User: What chemical problem does this site on CbpM, a chaperone modulator from Oxalobacteraceae, pose for an antibody Fv?

Target: MEIEDAIESGQSGICTIEEIAKASGLSLAEVQALVDFGLLVPLDELIEPARFHKDYVRTAVVARRLRDDFELDARGVAVALMLMQRIDALEEELRTRR

Starting design: VH: EVKLVESGGGLVQPGGSRKLSCAASGFHLKNYNMAWVRQAPGKGPEWVAFINKDGSEKYYADTVTGRFTISRENAKNTLYLEMSSLRSEDTAMYYCARPVLAKGPSRLLAYWGQGTSVTVSS VL: DVVMTQTPLSLPVSLGDQASISCRSSQSLLDSDGDNELHWYLQKPGQSPKLLIYKASKRVSGVPDRFSGSGSGTDFTLKISRVEAEDLGVYFCSQSLETPVTFGGGTKLEIK

Predicted complex (target, then binder):
Amino acid sequence: MEIEDAIESGQSGICTIEEIAKASGLSLAEVQALVDFGLLVPLDELIEPARFHKDYVRTAVVARRLRDDFELDARGVAVALMLMQRIDALEEELRTRR
Amino acid sequence: EVKLVESGGGLVQPGGSRKLSCAASGFHLKNYNMAWVRQAPGKGPEWVAFINKDGSEKYYADTVTGRFTISRENAKNTLYLEMSSLRSEDTAMYYCARPVLAKGPSRLLAYWGQGTSVTVSS
Amino acid sequence: DVVMTQTPLSLPVSLGDQASISCRSSQSLLDSDGDNELHWYLQKPGQSPKLLIYKASKRVSGVPDRFSGSGSGTDFTLKISRVEAEDLGVYFCSQSLETPVTFGGGTKLEIK
């Protein structure tokens, strides 16, 4: 039997910035920087507090590893992630065009 | 805090030219599509131009096509509108606007600057 | 282009009254996700338009709950349950389903 959190019980797969930070090991400020760079896109930026797909935890974990493994600052992490996302998009395009 | 500040307006003669600027702060312009919207006195707003994140796609209202050029300088966090062959019906308050951040194109213009006035008069 | 028609053009009220503003589009604004791409803005004197309601019925954070939007397809309504002085100004509806984005001509909410 799965137990769903009280806050998350009606919105499985949805999380807050605080939850992303906790799950990824980034600070709140570092997660907010990813949002500001457009690497984490809120479900609805017109509603506070911001909510995100839980898939973004994986993006934040990659960001932490980039910061730690390569000693990148926030801008360097953002560039690396944007390039990785661009590569993924191009690979998907190639797969669907064949 | 999203902030958009337009400048470069003023009085211009018919047939003249103007270049408007929009200084963005509180976000990185390079991550957003942007638009220009104008509003003539006593009228509803009218969309004027749209530009995607990297500037590769630009779209214009029929009323301004061939006369206006939208551009962006992402390194300076600045959006531009070059206007030429101005007519009296171009008299309006000009706003830059930022759509909501979303996957794929979005046209919901959630954030507007305070505007800069352009008056085309003899 | 999608034509947006607002009624009334002017809506005189007393403070505390309920106000109702209508917007009609020349075609359905329902998108493939089931969202109505219809939005409401308030423009106070000397200010730029500010988004109040998006996708027909959703309030932007910070907008008082006395504002409510309803409707679907081609007919939409903005209601203000108890008008306050800060609510005065011109209300615009807008559609974002089709290019170009288009706006209504406005409804001026003013004191009797």

Model: The site spans helices and a loop, mixing acidic side chains with greasy ones. A binder has to cover hydrophobic surface without burying charges unpartnered. All structures and outcomes here are model predictions, untested by experiment. Numbering is sequential along each chain.

User: The first mutation is glycine in place of heavy-chain Asn31, which hydrogen-bonds to the backbone of target Phe37. Does it leave binding intact?

Model: Yes, and it greatly improves predicted binding, becoming the running best. Glycine only grazes target Phe37 and Gly38, but its heavy-chain neighbors engage: His28 forms a backbone-to-backbone hydrogen bond with target Asp36, Lys30 packs against Met82, and Tyr32 bonds to the Val35 backbone. A small, flexible residue probably lets this loop settle closer.

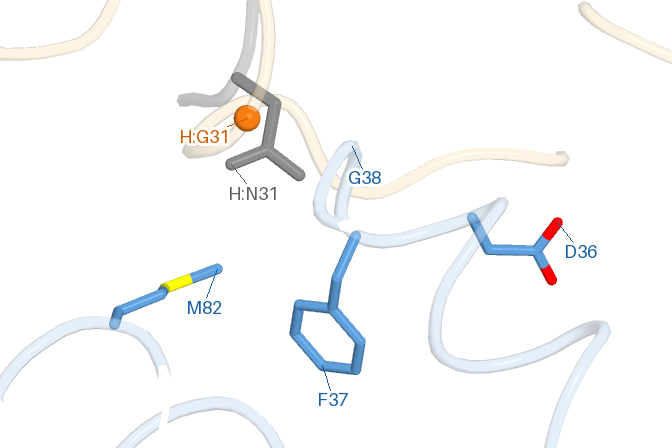
Glycine in place of heavy-chain Asn31 near target Asp36, Phe37, Gly38 and Met82, with old side chains gray, new ones orange and the target blue. Each close-up shows one of several predicted models, with close polar atoms joined by dashes; the discussion ignores those that don't recur across predictions.

User: Next come tryptophan in place of heavy-chain Phe27, which grazes target Asp36, and phenylalanine in place of heavy-chain Arg98, which salt-bridges target Glu45. Is it correct that this outperforms the running best?

Model: Incorrect; it is predicted to underperform badly, with no reliable binding pose. Losing the charge partner of Glu45 is a plausible cause, though the tryptophan may contribute.

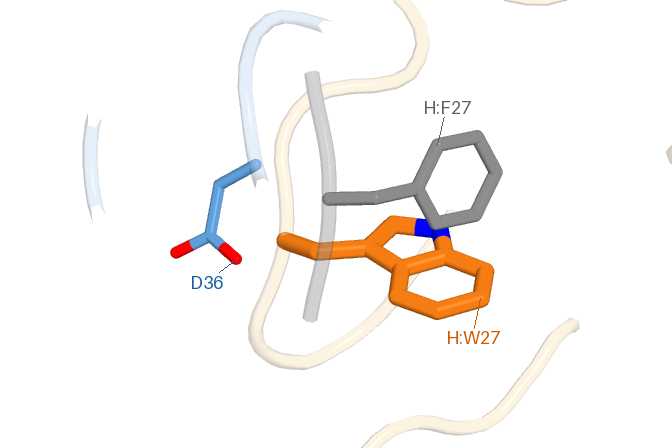
Tryptophan in place of heavy-chain Phe27 near target Asp36, with the variant laid onto the earlier pose.

User: Light-chain Ser61 hydrogen-bonds to the backbones of target Leu46 and Glu48 and packs against Ile47 and Glu48. Will histidine in its place bind worse?

Model: Yes, worse in the model. Histidine keeps the packing and the Leu46 bond, and still bonds to Glu48, though no longer to its backbone. Serine's small hydroxyl may fit the loop's edge better.

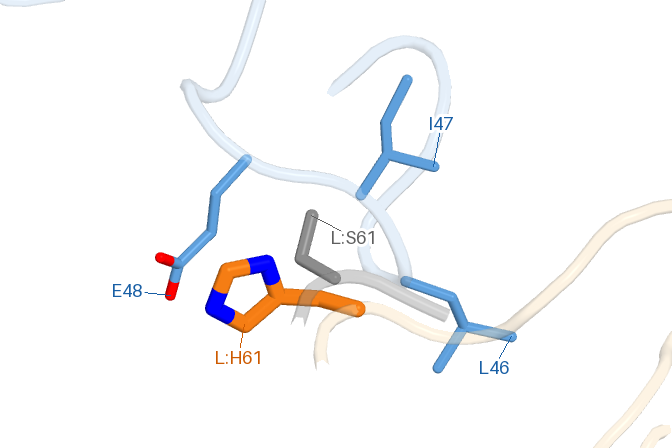
Histidine in place of light-chain Ser61 beside target Leu46, Ile47 and Glu48.

User: Quick check on tyrosine in place of heavy-chain Gly31, which brushes target Phe37 and Gly38: gain, loss or wash?

Model: A large predicted loss, with no dependable pose. There is probably no room for a ring where the loop approaches the target.

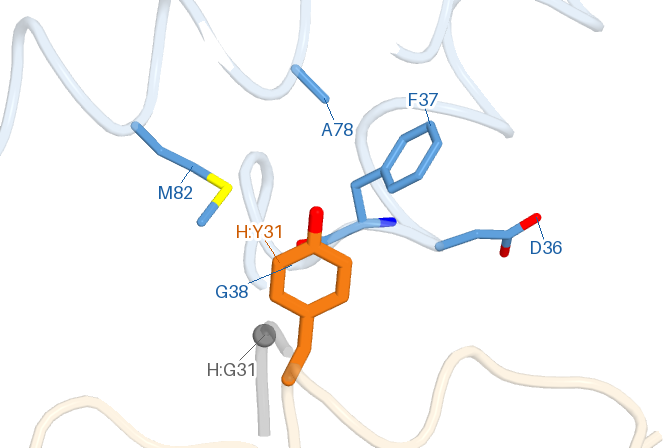
Tyrosine in place of heavy-chain Gly31 near target Asp36, Phe37, Gly38, Ala78 and Met82.

User: Take arginine in place of heavy-chain Phe27, with alanine in place of heavy-chain Leu101. The former residue grazes target Asp36, the latter Leu43 and Glu45. Does binding survive intact?

Model: No, predicted binding is severely impaired. Arginine only skims target Asp36 and Glu45. Alanine gains a backbone hydrogen bond to Glu45, but heavy-chain His28 loses its hold on Asp36. Phe27 may support its loop's shape, although this pair cannot show which mutation is responsible.

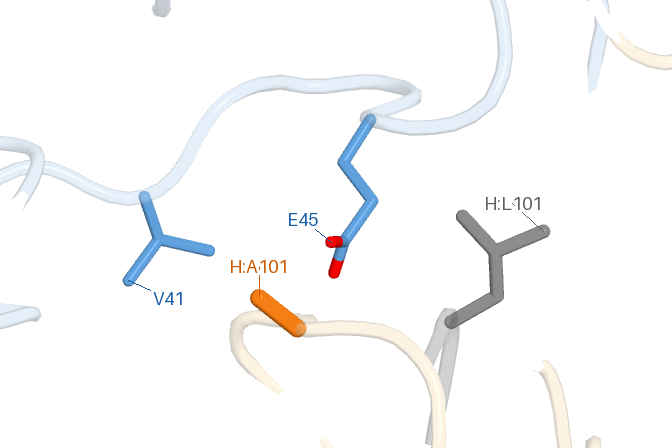
Alanine in place of heavy-chain Leu101 near target Val41 and Glu45, with the old binder laid onto the new pose.

User: Light-chain Tyr54 hydrogen-bonds to target Asp44 and packs against Asp44, Leu46 and Ile47, while light-chain Ser61 holds Leu46 through Glu48. Does phenylalanine in place of Tyr54, with tyrosine in place of Ser61, beat the running best?

Model: No, it is predicted to fall far behind. Phenylalanine keeps the packing but lacks the hydroxyl for Asp44, and the new tyrosine retains only the backbone bond to Leu46. Either loss could matter, and new heavy-chain contacts with target Pro42 and Glu45 evidently do not compensate.

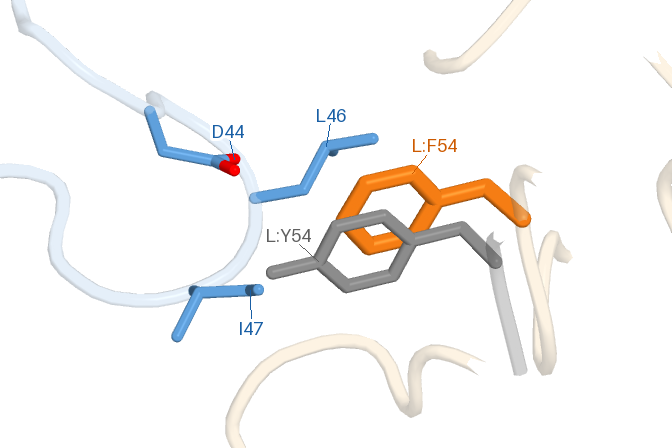
Phenylalanine in place of light-chain Tyr54 beside target Asp44, Leu46 and Ile47.

User: Heavy-chain Tyr32 bonds to the backbone of target Val35 and packs against Gly38; heavy-chain Leu101 grazes target Leu43 and Glu45. Will phenylalanine in place of Tyr32, plus glutamine in place of Leu101, bind worse?

Model: No, far better by prediction, and both carry forward into the running best. Phenylalanine lies against target Asp36, Phe37 and Gly38. Glutamine packs against Val41 and Glu45 and bonds through its backbone to Glu45, which also gains a hydrogen bond from heavy-chain Tyr111. The ring may sit better without its hydroxyl, and glutamine may suit the partly polar surroundings, but the credit cannot be divided.

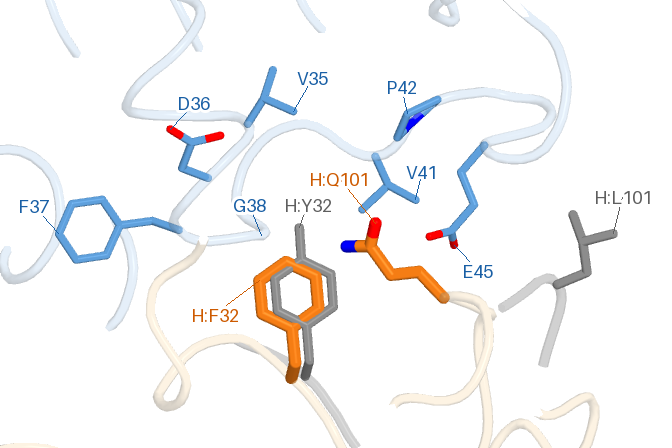
Phenylalanine in place of heavy-chain Tyr32 and glutamine in place of heavy-chain Leu101, near target Val35 through Gly38, Val41, Pro42 and Glu45.

User: Methionine in place of heavy-chain Lys30, which packs against target Met82: gain, loss or wash?

Model: A predicted gain, and it joins the running best. Methionine contacts target Phe37 and Arg75 as well as Met82. An uncharged, flexible chain likely suits this greasy patch and avoids putting a positive charge near Arg75.

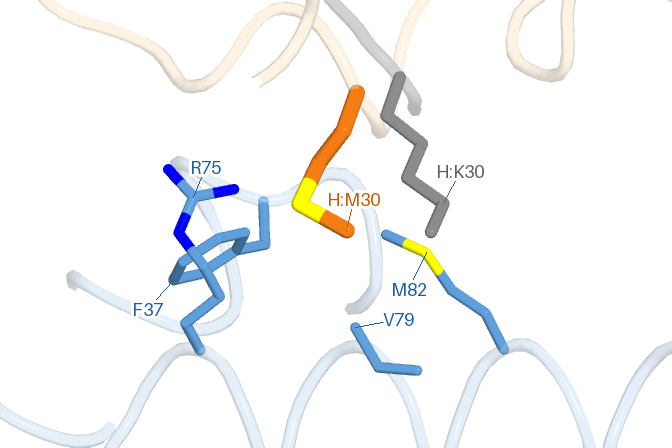
Methionine in place of heavy-chain Lys30 near target Phe37, Arg75, Val79 and Met82.

User: Does tyrosine in place of heavy-chain Arg98, the salt-bridge partner of target Glu45, leave binding intact?

Model: No, predicted binding suffers greatly, and no convincing pose emerges. This step isolates the position, and suggests that a neutral ring cannot stand in for arginine's charge and reach.

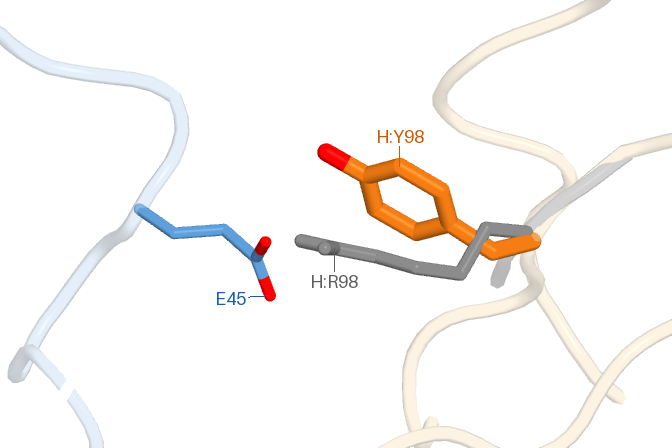
Tyrosine in place of heavy-chain Arg98 near target Glu45, with the variant laid onto the earlier pose.

User: Heavy-chain Leu108 just brushes target Leu46. Is it correct that isoleucine in its place outperforms the running best?

Model: Incorrect; predicted performance is on par, so leucine stays. Isoleucine makes no consistent target contact. Heavy-chain Gln101 picks up target Gly38 and light-chain Val60 picks up Leu46, while heavy-chain Val100 loses Glu45. The position appears peripheral.

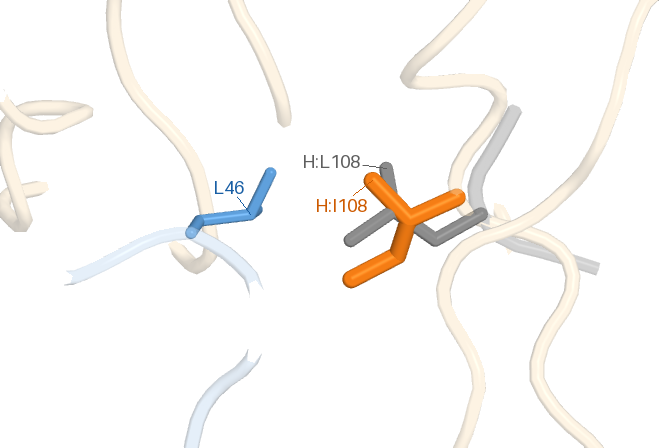
Isoleucine in place of heavy-chain Leu108 near target Leu46.

User: Heavy-chain Ala110 also grazes target Leu46. Is valine in its place going to bind worse?

Model: No, about equally in the model, and alanine stays. Valine packs against Leu46, but heavy-chain Val100 loses that contact and heavy-chain Tyr111 loses its bond to target Glu45. The added bulk seems to trade one contact for another.

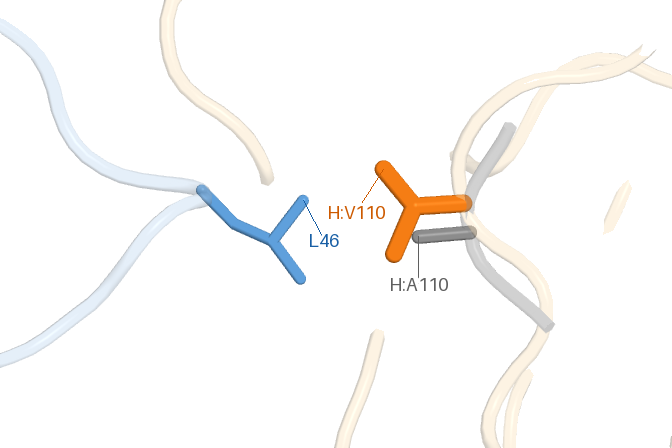
Valine in place of heavy-chain Ala110 near target Leu46.

User: What about asparagine in place of heavy-chain Phe32, which lies against target Asp36, Phe37 and Gly38: gain, loss or wash?

Model: A heavy predicted loss. Asparagine only skims Asp36, and the light chain loses some packing against target Leu46 and Ile47. A broad ring probably helps seat the whole binder in a way a small amide cannot.

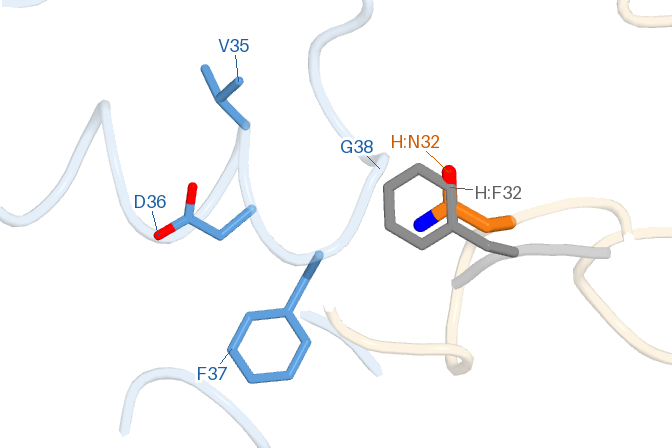
Asparagine in place of heavy-chain Phe32 near target Val35, Asp36, Phe37 and Gly38.

User: Heavy-chain Gly31 now grazes target Phe37, Gly38 and Met82. Does glutamine in its place preserve binding?

Model: No, it impairs predicted binding, even though glutamine packs against all three. Asparagine, tyrosine and glutamine all trail glycine here, suggesting that close approach or backbone freedom matters more than added contact.

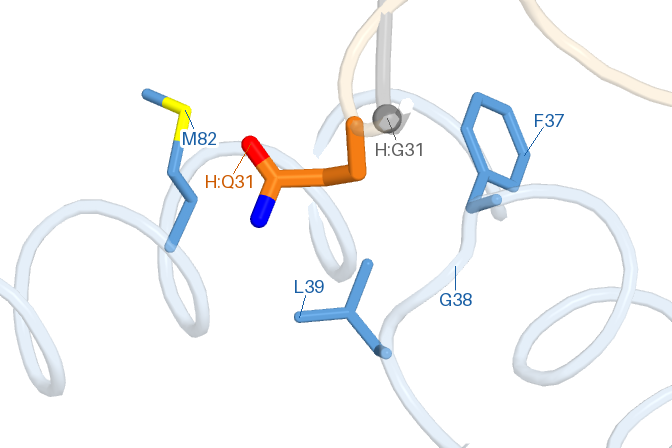
Glutamine in place of heavy-chain Gly31 near target Phe37, Gly38, Leu39 and Met82.

User: Heavy-chain His28 packs against target Asp36 and Phe37, with a backbone bond to Asp36. Heavy-chain Gln101 packs against target Val41, with a backbone bond to Glu45. Does phenylalanine in place of His28, with arginine in place of Gln101, outperform the running best?

Model: No, it is predicted to do far worse. Those contacts all persist, while phenylalanine adds target Arg75 and arginine adds Gly38. The contacts do not explain the drop, and neither mutation can be singled out.

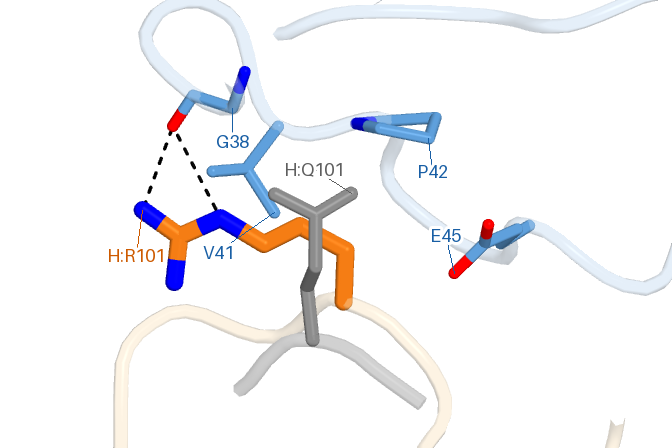
Arginine in place of heavy-chain Gln101 near target Gly38, Val41, Pro42 and Glu45.

User: Will valine in place of heavy-chain Leu108, with its light touch on target Leu46, bind worse?

Model: No, predicted binding is about equal, and leucine stays. Like isoleucine, valine has no lasting target contact, which fits a position that contributes little.

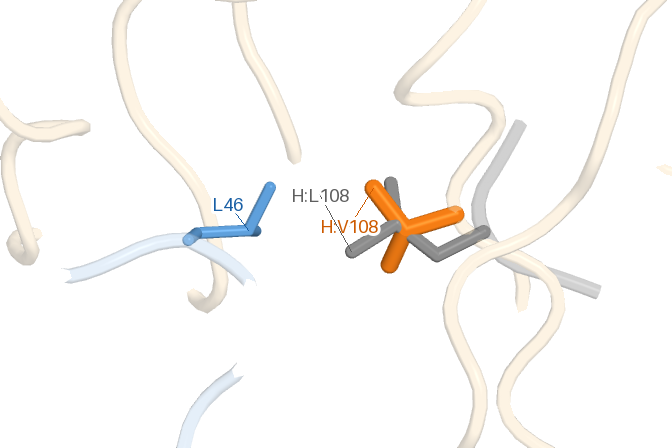
Valine in place of heavy-chain Leu108 near target Leu46.

User: Which design comes out best overall?

Model: The one carrying heavy-chain Met30, Gly31, Phe32 and Gln101. It is predicted to bind far better than the start, with a confidently modelled interface.

Final design: VH: EVKLVESGGGLVQPGGSRKLSCAASGFHLMGFNMAWVRQAPGKGPEWVAFINKDGSEKYYADTVTGRFTISRENAKNTLYLEMSSLRSEDTAMYYCARPVQAKGPSRLLAYWGQGTSVTVSS VL: DVVMTQTPLSLPVSLGDQASISCRSSQSLLDSDGDNELHWYLQKPGQSPKLLIYKASKRVSGVPDRFSGSGSGTDFTLKISRVEAEDLGVYFCSQSLETPVTFGGGTKLEIK

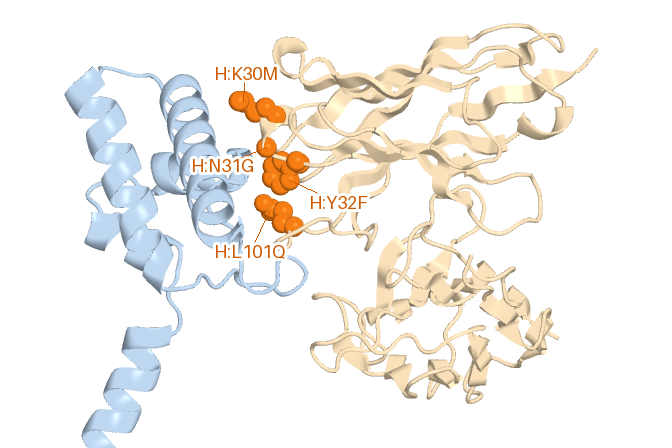
The final complex, with the target pale blue, the binder pale orange and side chains that differ from the start as orange spheres.

User: So what does this target want from a binder?

Model: Around target Asp36, Phe37 and Met82, the predictions favor a close-fitting heavy-chain loop: an uncharged, greasy chain at 30, glycine at 31 and an aromatic ring at 32, with His28 bonding backbone to backbone. At target Glu45 they favor the positive charge of heavy-chain Arg98, supported by Val100, Tyr111 and the backbone of Gln101. Along target Asp44 through Glu48, they favor keeping light-chain Tyr54 and a small Ser61, with Leu51 against target Leu46.

They disfavor rings at heavy-chain 98, bulk at heavy-chain 31 or light-chain 61, and a small polar residue at heavy-chain 32. Changes to heavy-chain Phe27 and His28 or light-chain Tyr54 fare poorly too, though they appear only in pairs. Conservative hydrophobic swaps at heavy-chain 108 and 110 make little predicted difference.